# Mutations at the interface of a nanobody designed against a DUF2750 protein

Target, a DUF2750 domain-containing protein from Pseudomonadota (possibly a single domain of it): MIVNQKQLEAVFALPERKKFEYFIKKVADQEQAWGLYCEGWAMAGTNDGRQVLLLWPAREFAEVCRSAQWERFEPRSISVYDLINNVIPVIKTEGNLIGVLYGPDGRGVIPAFSDFEAALDYELGKF

Starting nanobody (VHH): EVQLVESGGGLVQTGGSLRLSCTASGSISKFFLMGWYRQVPGTQYELVAGIFKSGTPFYEDSVKGRFTISRDNAKNTLYLQMNSLKPEDTGMYYCAGHDLKESKNSWGQGTQVTVSS

Backbone model:
Amino acid sequence: MIVNQKQLEAVFALPERKKFEYFIKKVADQEQAWGLYCEGWAMAGTNDGRQVLLLWPAREFAEVCRSAQWERFEPRSISVYDLINNVIPVIKTEGNLIGVLYGPDGRGVIPAFSDFEAALDYELGKF
Amino acid sequence: EVQLVESGGGLVQTGGSLRLSCTASGSISKFFLMGWYRQVPGTQYELVAGIFKSGTPFYEDSVKGRFTISRDNAKNTLYLQMNSLKPEDTGMYYCAGHDLKESKNSWGQGTQVTVSS
């Protein structure tokens, strides 16, 4: 799916609840999520020492966020099944977090894992 | 290759104002996103303000209400109006543009802003 520039801007401007809903629907529909990769996945820090794995619903969203500190990173997809079966369990075991739809302004959503997994499972069960 | 050159930095007292300009050697209309970043020695780059191709701006919380970003595609120039300056605003200010279609960032060389008490 191609995301035009107007859609990119509009989605980054959504309130948190709508960002989460958009992310879940697109990831389930395309059966993949996107991160930024360079000898490891891009992670943001929190004040309490945990790290946040950054995910986007399409390549174009991740591409916009390569500015500044992620300049050397490139967009890379993760299948939704790898995300559920491998990535989420590892992030949980490490005591870290997942953040979705962080914009160039540094704002995004950190869903609870239970909400994230339930929302993905629900959307993947639809036609 | 589009080159970006910043100007307008300098020494100013607390409460003062400065206007930064970033002039491009070519069209800035290709940049989906442009922004101003700053770096204080010993720290990482910090976003100050950004602006989409549409003209929609966004700001880091500490500068909201004091700084205004704008872009003039006809003049190929990005601006940052900085009012009510504080010592915490001191740093090297960089202009950057992101070309979404080419997956490419362009950076300026920086202009120093120093705010004295």

The site combines helical and loop surfaces of the target. The nanobody's CDR1 and CDR2 meet a helix carrying Gln5, Leu8 and Glu9 and a loop carrying Pro104 and Asp105, with CDR1 also reaching the target's Val64. CDR3 lies along the target's Glu63, Val64, Arg66 and Glu71, and framework residues touch Ala68, Glu71, Asp105 and Arg107 of the target.

All structures and binding effects described here are computed, and none has been measured. Residues are numbered sequentially along each chain, without an antibody numbering scheme. Each variant mutates the nanobody and is compared with the baseline, the best design up to that point.

## 1. His98→Arg

His98→Arg in CDR3 leaves predicted affinity about level, and the baseline stays. Histidine hydrogen-bonds to the side chain and backbone of the target's Glu63. Arginine keeps the backbone bond and forms a salt bridge with Glu63, but brings its charge near the target's Arg66. Elsewhere, the nanobody's Ser103 loses its bond to Glu63, while its Tyr45 and Asn105 gain contacts with the target's Ala68 and Glu71, respectively. Gains and losses may cancel.

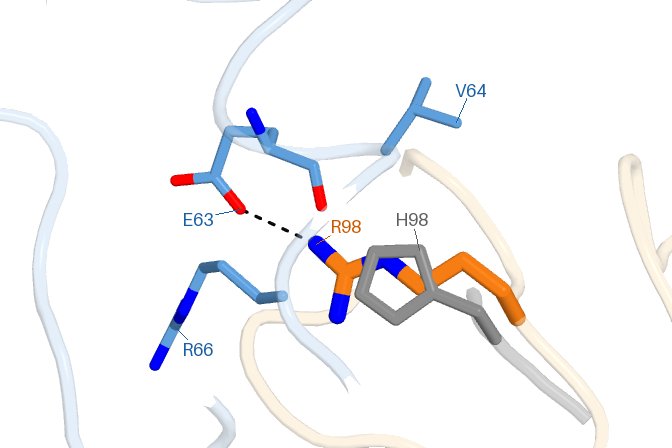
His98→Arg beside target Glu63, Val64 and Arg66, with the old side chain in gray, the new one in orange and target residues in blue. The close-ups each come from a single predicted structure, whose polar contacts are dashed; the description keeps to bonds found in a majority of the models.

## 2. Phe58→Arg

Phe58→Arg in CDR2 is predicted to impair binding severely and is discarded. Phenylalanine rests against the target's Pro104 and Asp105, whereas the arginine variant has no reliably modelled binding mode. Aromatic rings stack well on proline, and a possible charge pair with Asp105 seems a poor substitute.

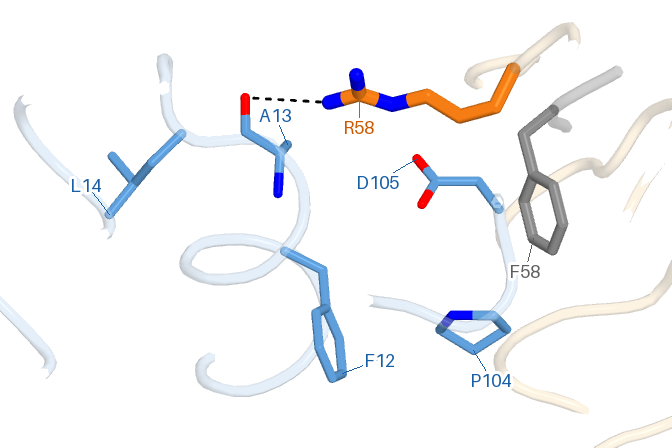
Phe58→Arg with target Phe12, Ala13, Leu14, Pro104 and Asp105.

## 3. Asn105→Arg

With Asn105→Arg in CDR3, predicted affinity falls sharply, so asparagine stays. It lies against the target's Glu71, seemingly a natural partner for arginine, yet the variant cannot be placed on the target with confidence. The longer side chain may simply not fit.

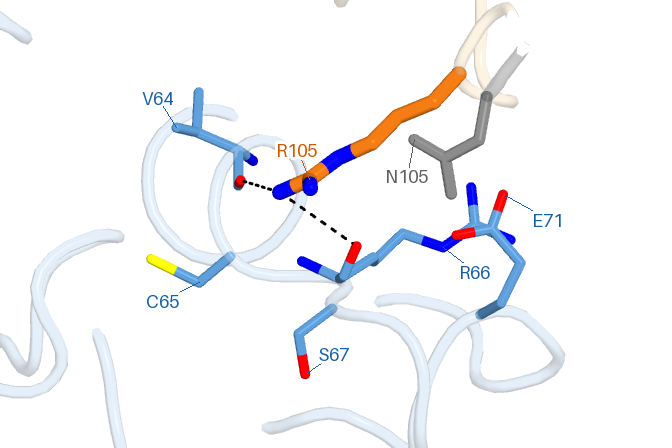
Asn105→Arg near target Val64, Cys65, Arg66, Ser67 and Glu71.

## 4. Ser54→Asp

Ser54→Asp in CDR2 is predicted to weaken binding greatly and is not kept. Serine hydrogen-bonds to the target's Glu9. The variant yields no dependable complex, plausibly because aspartate replaces a hydrogen-bond donor with a negative charge beside another carboxylate.

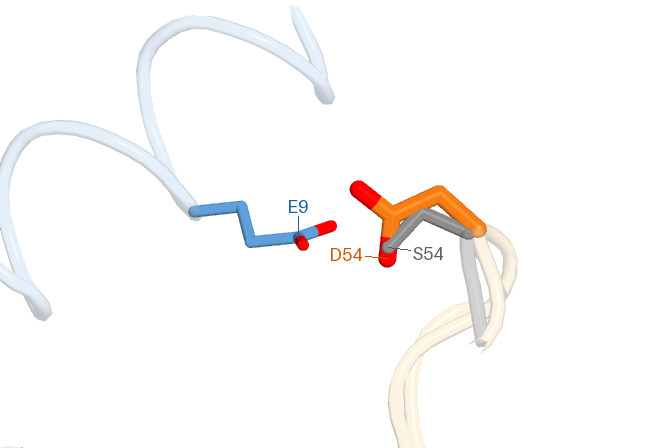
Ser54→Asp and target Glu9, with the variant superimposed on the baseline's pose.

## 5. Phe32→Trp

Predicted affinity falls steeply with Phe32→Trp in CDR1, leaving the baseline in place. Phenylalanine sits among the target's Gln5, Leu8, Glu9 and Val64, bridging two helical segments. With tryptophan the binding mode is uncertain, which suggests that the space cannot take a larger ring system.

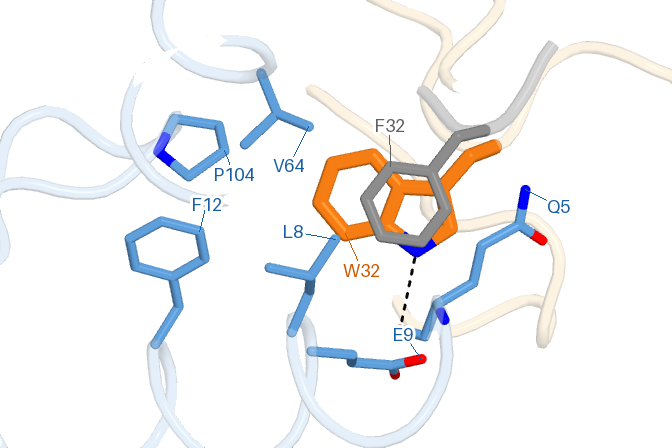
Phe32→Trp among target Gln5, Leu8, Glu9, Phe12, Val64 and Pro104.

## 6. Phe32→Leu

Phe32→Leu is predicted to impair binding and is set aside. Leucine still touches the target's Gln5 but no longer reaches Leu8, Glu9 or Val64. The nanobody's Phe52 also loses the target's Pro104, and its Leu100 loses Val64. A smaller side chain appears to underfill the site and loosen neighboring contacts.

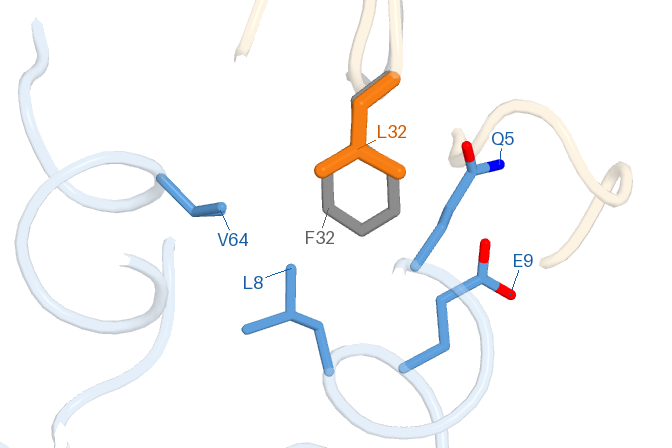
Phe32→Leu with target Gln5, Leu8, Glu9 and Val64.

## 7. Phe32→Tyr

Phe32→Tyr produces a large fall in predicted affinity, and phenylalanine remains. The variant has no trustworthy modelled interface, although it adds only a hydroxyl. That group may be crowded, or lack a polar partner, near the target's Leu8 and Val64.

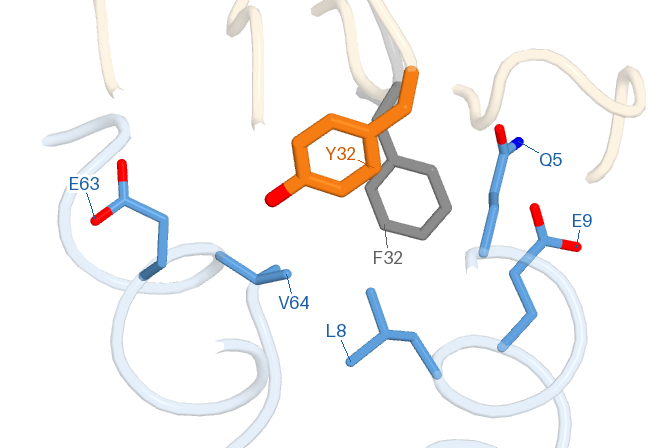
Phe32→Tyr beside target Gln5, Leu8, Glu9, Glu63 and Val64.

## 8. Leu33→Phe

Leu33→Phe in CDR1 is predicted to weaken binding substantially, so it is dropped. Leucine makes a nonpolar contact with the target's Pro104, while the variant's position on the target is unresolved. The bulkier, more rigid ring may obstruct the approach to this loop.

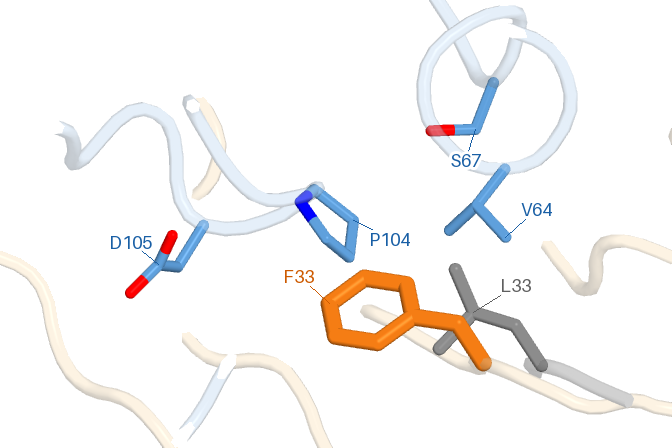
Leu33→Phe near target Val64, Ser67, Pro104 and Asp105.

## 9. Ser103→Lys

Predicted affinity holds roughly steady with Ser103→Lys in CDR3, and the baseline is unchanged. Serine's hydrogen bond to the target's Glu63 gives way to packing, and the nanobody's His98 now also leans on that glutamate. The backbone bond to the target's Arg66 survives. Lysine forms no salt bridge and lies near the target's Arg59, which may explain why its charge brings no benefit.

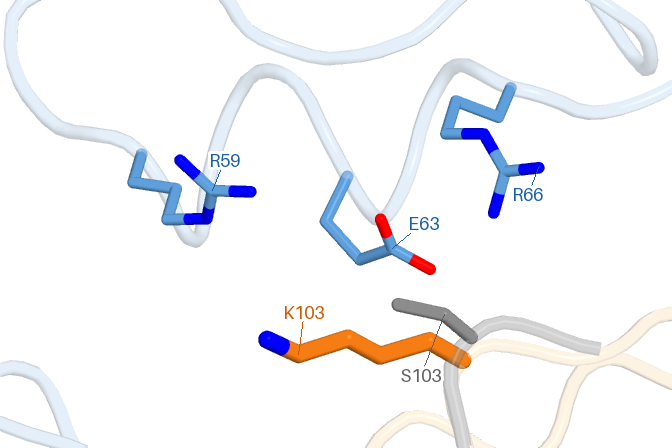
Ser103→Lys with target Arg59, Glu63 and Arg66.

## 10. Lys53→Arg

Lys53→Arg in CDR2 makes little difference to predicted affinity and is not adopted. Lysine only grazes the target's Gln5, whereas arginine hydrogen-bonds to it. Such a bond may be worth little if water can satisfy both partners equally well.

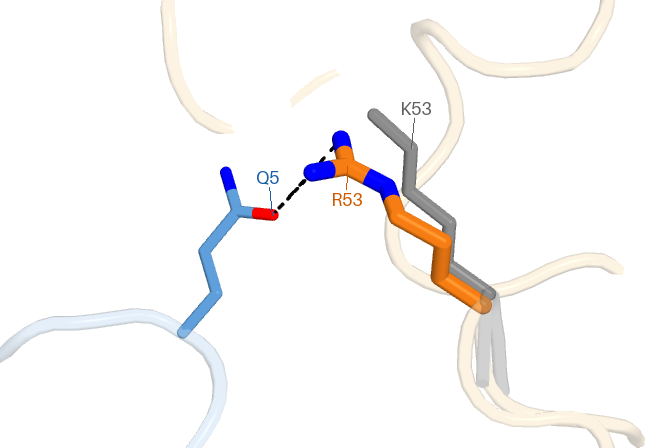
Lys53→Arg beside target Gln5.

## 11. Phe52→Tyr

Phe52→Tyr in CDR2 is predicted to improve binding, and this variant becomes the baseline. Phenylalanine contacts the target's Glu9 and Pro104, while tyrosine here contacts only Glu9 and shows no new hydrogen bond. The contacts do not explain the gain.

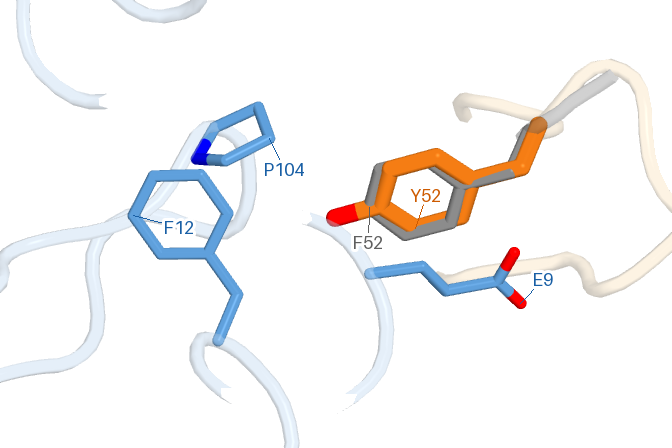
Phe52→Tyr with target Glu9, Phe12 and Pro104.

## 12. Phe58→Gln

Predicted affinity falls far below the new baseline with Phe58→Gln, which is discarded. No reliable arrangement replaces the ring's packing against the target's Pro104 and Asp105. Since both a charged and a neutral polar residue fare badly here, the ring's broad nonpolar face is probably what matters.

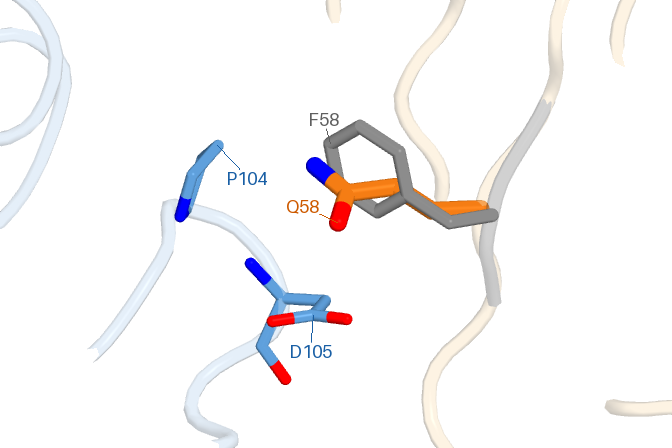
Phe58→Gln with target Pro104 and Asp105, the variant being overlaid on the baseline's pose.

## 13. Ser54→Tyr

With Ser54→Tyr, predicted affinity rises, and the mutation joins Tyr52 in the baseline. Serine offered a hydrogen bond to the target's Glu9. Tyrosine bonds to Glu9 through a backbone contact and lays its ring along the target's Gln5, Lys6 and Glu9. Nearby, the nanobody's Phe32 gains contact with Glu9, its Tyr52 reaches the target's Phe12, and its Lys53 hydrogen-bonds to Gln5. The uncharged ring probably covers the aliphatic parts of these polar side chains and seats CDR2 more closely on the helix.

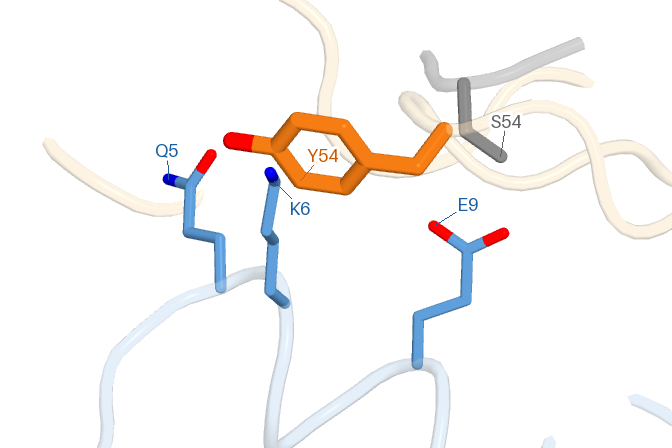
Ser54→Tyr against target Gln5, Lys6 and Glu9.

## 14. His98→Arg

Repeated with Tyr52 and Tyr54 present, His98→Arg is predicted to strengthen binding and is carried forward. Histidine's contacts were confined to the target's Glu63. Arginine forms a salt bridge with it and hydrogen-bonds to the target backbone at Glu63, Val64 and Arg66. It remains near the charge of Arg66, and the nanobody's Leu100 and Ser103 lose contacts with Glu63, as does its Asn105 with the target's Glu71.

In variant 1, arginine reached the backbone only at Glu63. The wider network may account for the different outcome, and it suggests that a neutral mutation can merit retesting once other positions change.

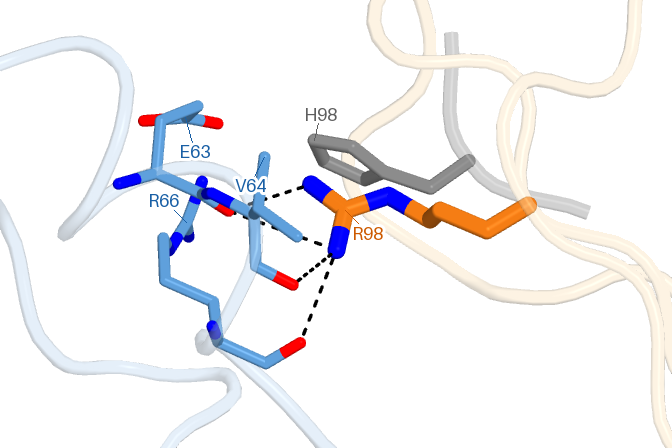
His98→Arg with target Glu63, Val64 and Arg66.

## 15. Phe32→Leu

On this baseline, Phe32→Leu is predicted to impair binding heavily, and phenylalanine again stays. Leucine touches the target's Gln5 and Leu8 but gives up Glu9 and Val64, while the nanobody's Leu100 trades the target's Gln5 for Glu63. As in variant 6, leucine seems too short to span the two helical segments.

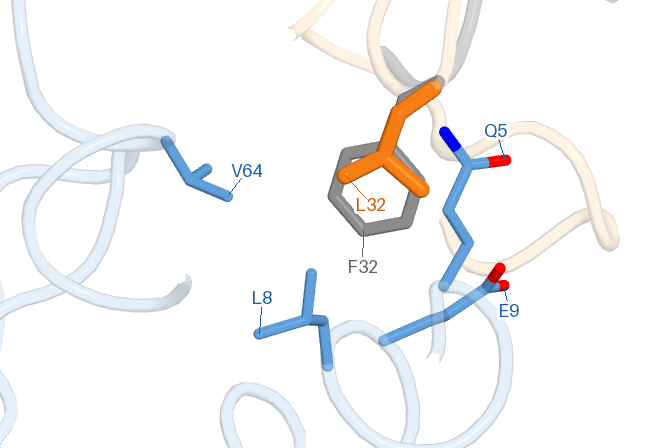
Phe32→Leu among target Gln5, Leu8, Glu9 and Val64.

## 16. Tyr54→Trp

Tyr54→Trp brings a steep fall in predicted affinity and is not retained. Tyrosine lies along the target's Gln5, Lys6 and Glu9, but the tryptophan variant settles into no well-defined complex. The position apparently accommodates a single ring better than the wider indole.

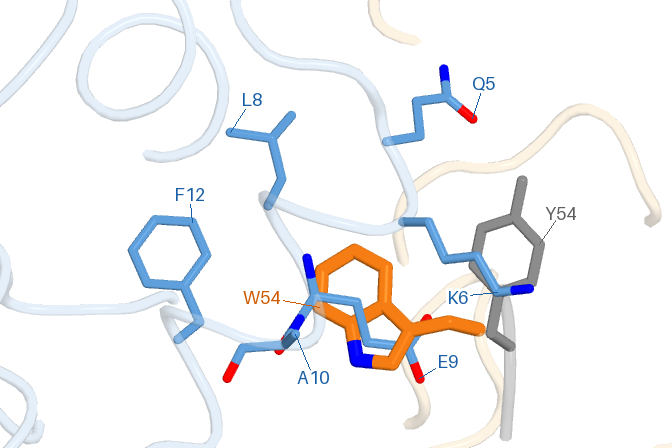
Tyr54→Trp near target Gln5, Lys6, Leu8, Glu9, Ala10 and Phe12.

## 17. Leu100→Asp

Leu100→Asp in CDR3 is predicted to weaken binding greatly, so leucine stays. It contacts the target's Gln5 and Val64. Aspartate still touches Gln5 and adds a hydrogen bond to it, but loses Val64. The nanobody's Arg98 moves away from the target's Arg66 and also loses its salt bridge with Glu63. The new bond seems unable to repay the lost nonpolar contact and ion pair.

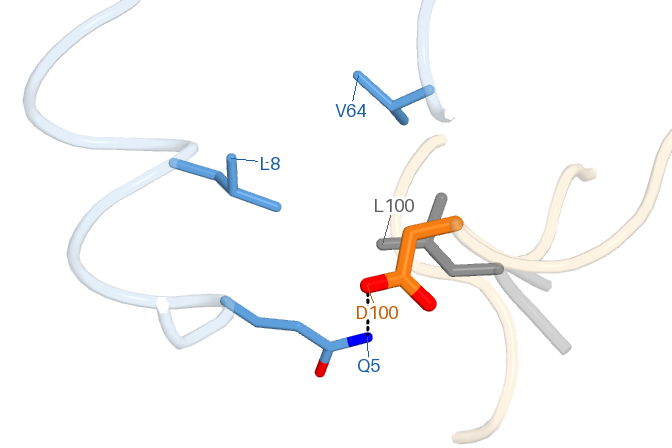
Leu100→Asp with target Gln5, Leu8 and Val64.

## Final design

The best design is variant 14, which combines Phe52→Tyr, Ser54→Tyr and His98→Arg. Its interface is modelled with confidence, and its predicted affinity is far above that of the starting nanobody.

Final sequence: EVQLVESGGGLVQTGGSLRLSCTASGSISKFFLMGWYRQVPGTQYELVAGIYKYGTPFYEDSVKGRFTISRDNAKNTLYLQMNSLKPEDTGMYYCAGRDLKESKNSWGQGTQVTVSS

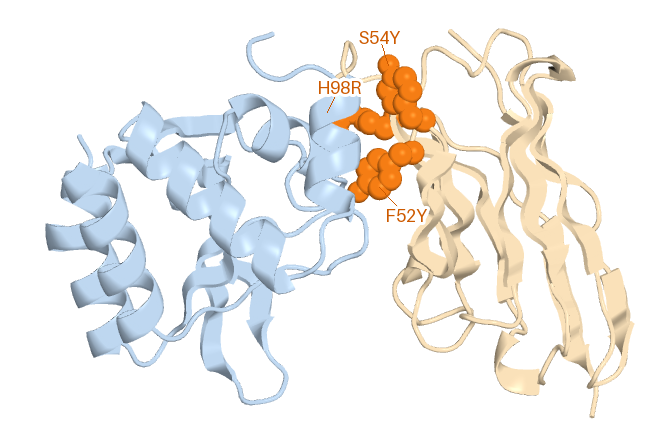
The whole final complex, with the target in pale blue, the nanobody in pale orange and side chains that differ from the start as orange spheres.

## What the predictions favor

On the target's first helix, the predictions favor single aromatic rings. Nanobody position 32 prefers phenylalanine, which bridges that helix to the target's Val64, over leucine, tyrosine or tryptophan. Positions 52 and 54 favor tyrosine around the target's Glu9, which also hydrogen-bonds with the nanobody's Gly55 and Thr56. At the target's Pro104, the nanobody's Leu33 and Phe58 are best retained.

In CDR3, arginine is favored at position 98 when the two tyrosines are present, pairing with the target's Glu63 and the adjoining backbone. Leucine at position 100 supplies nonpolar contact with the target's Val64.

The changes to avoid in the nanobody are tryptophan at 32 or 54, phenylalanine at 33, aspartate at 54 or 100, arginine or glutamine at 58, and arginine at 105. Arginine at 53 and lysine at 103 offer no clear gain. Although the site is rich in acidic residues, added positive charge alone is not enough, and the predictions favor side chains whose size and shape fit the surface.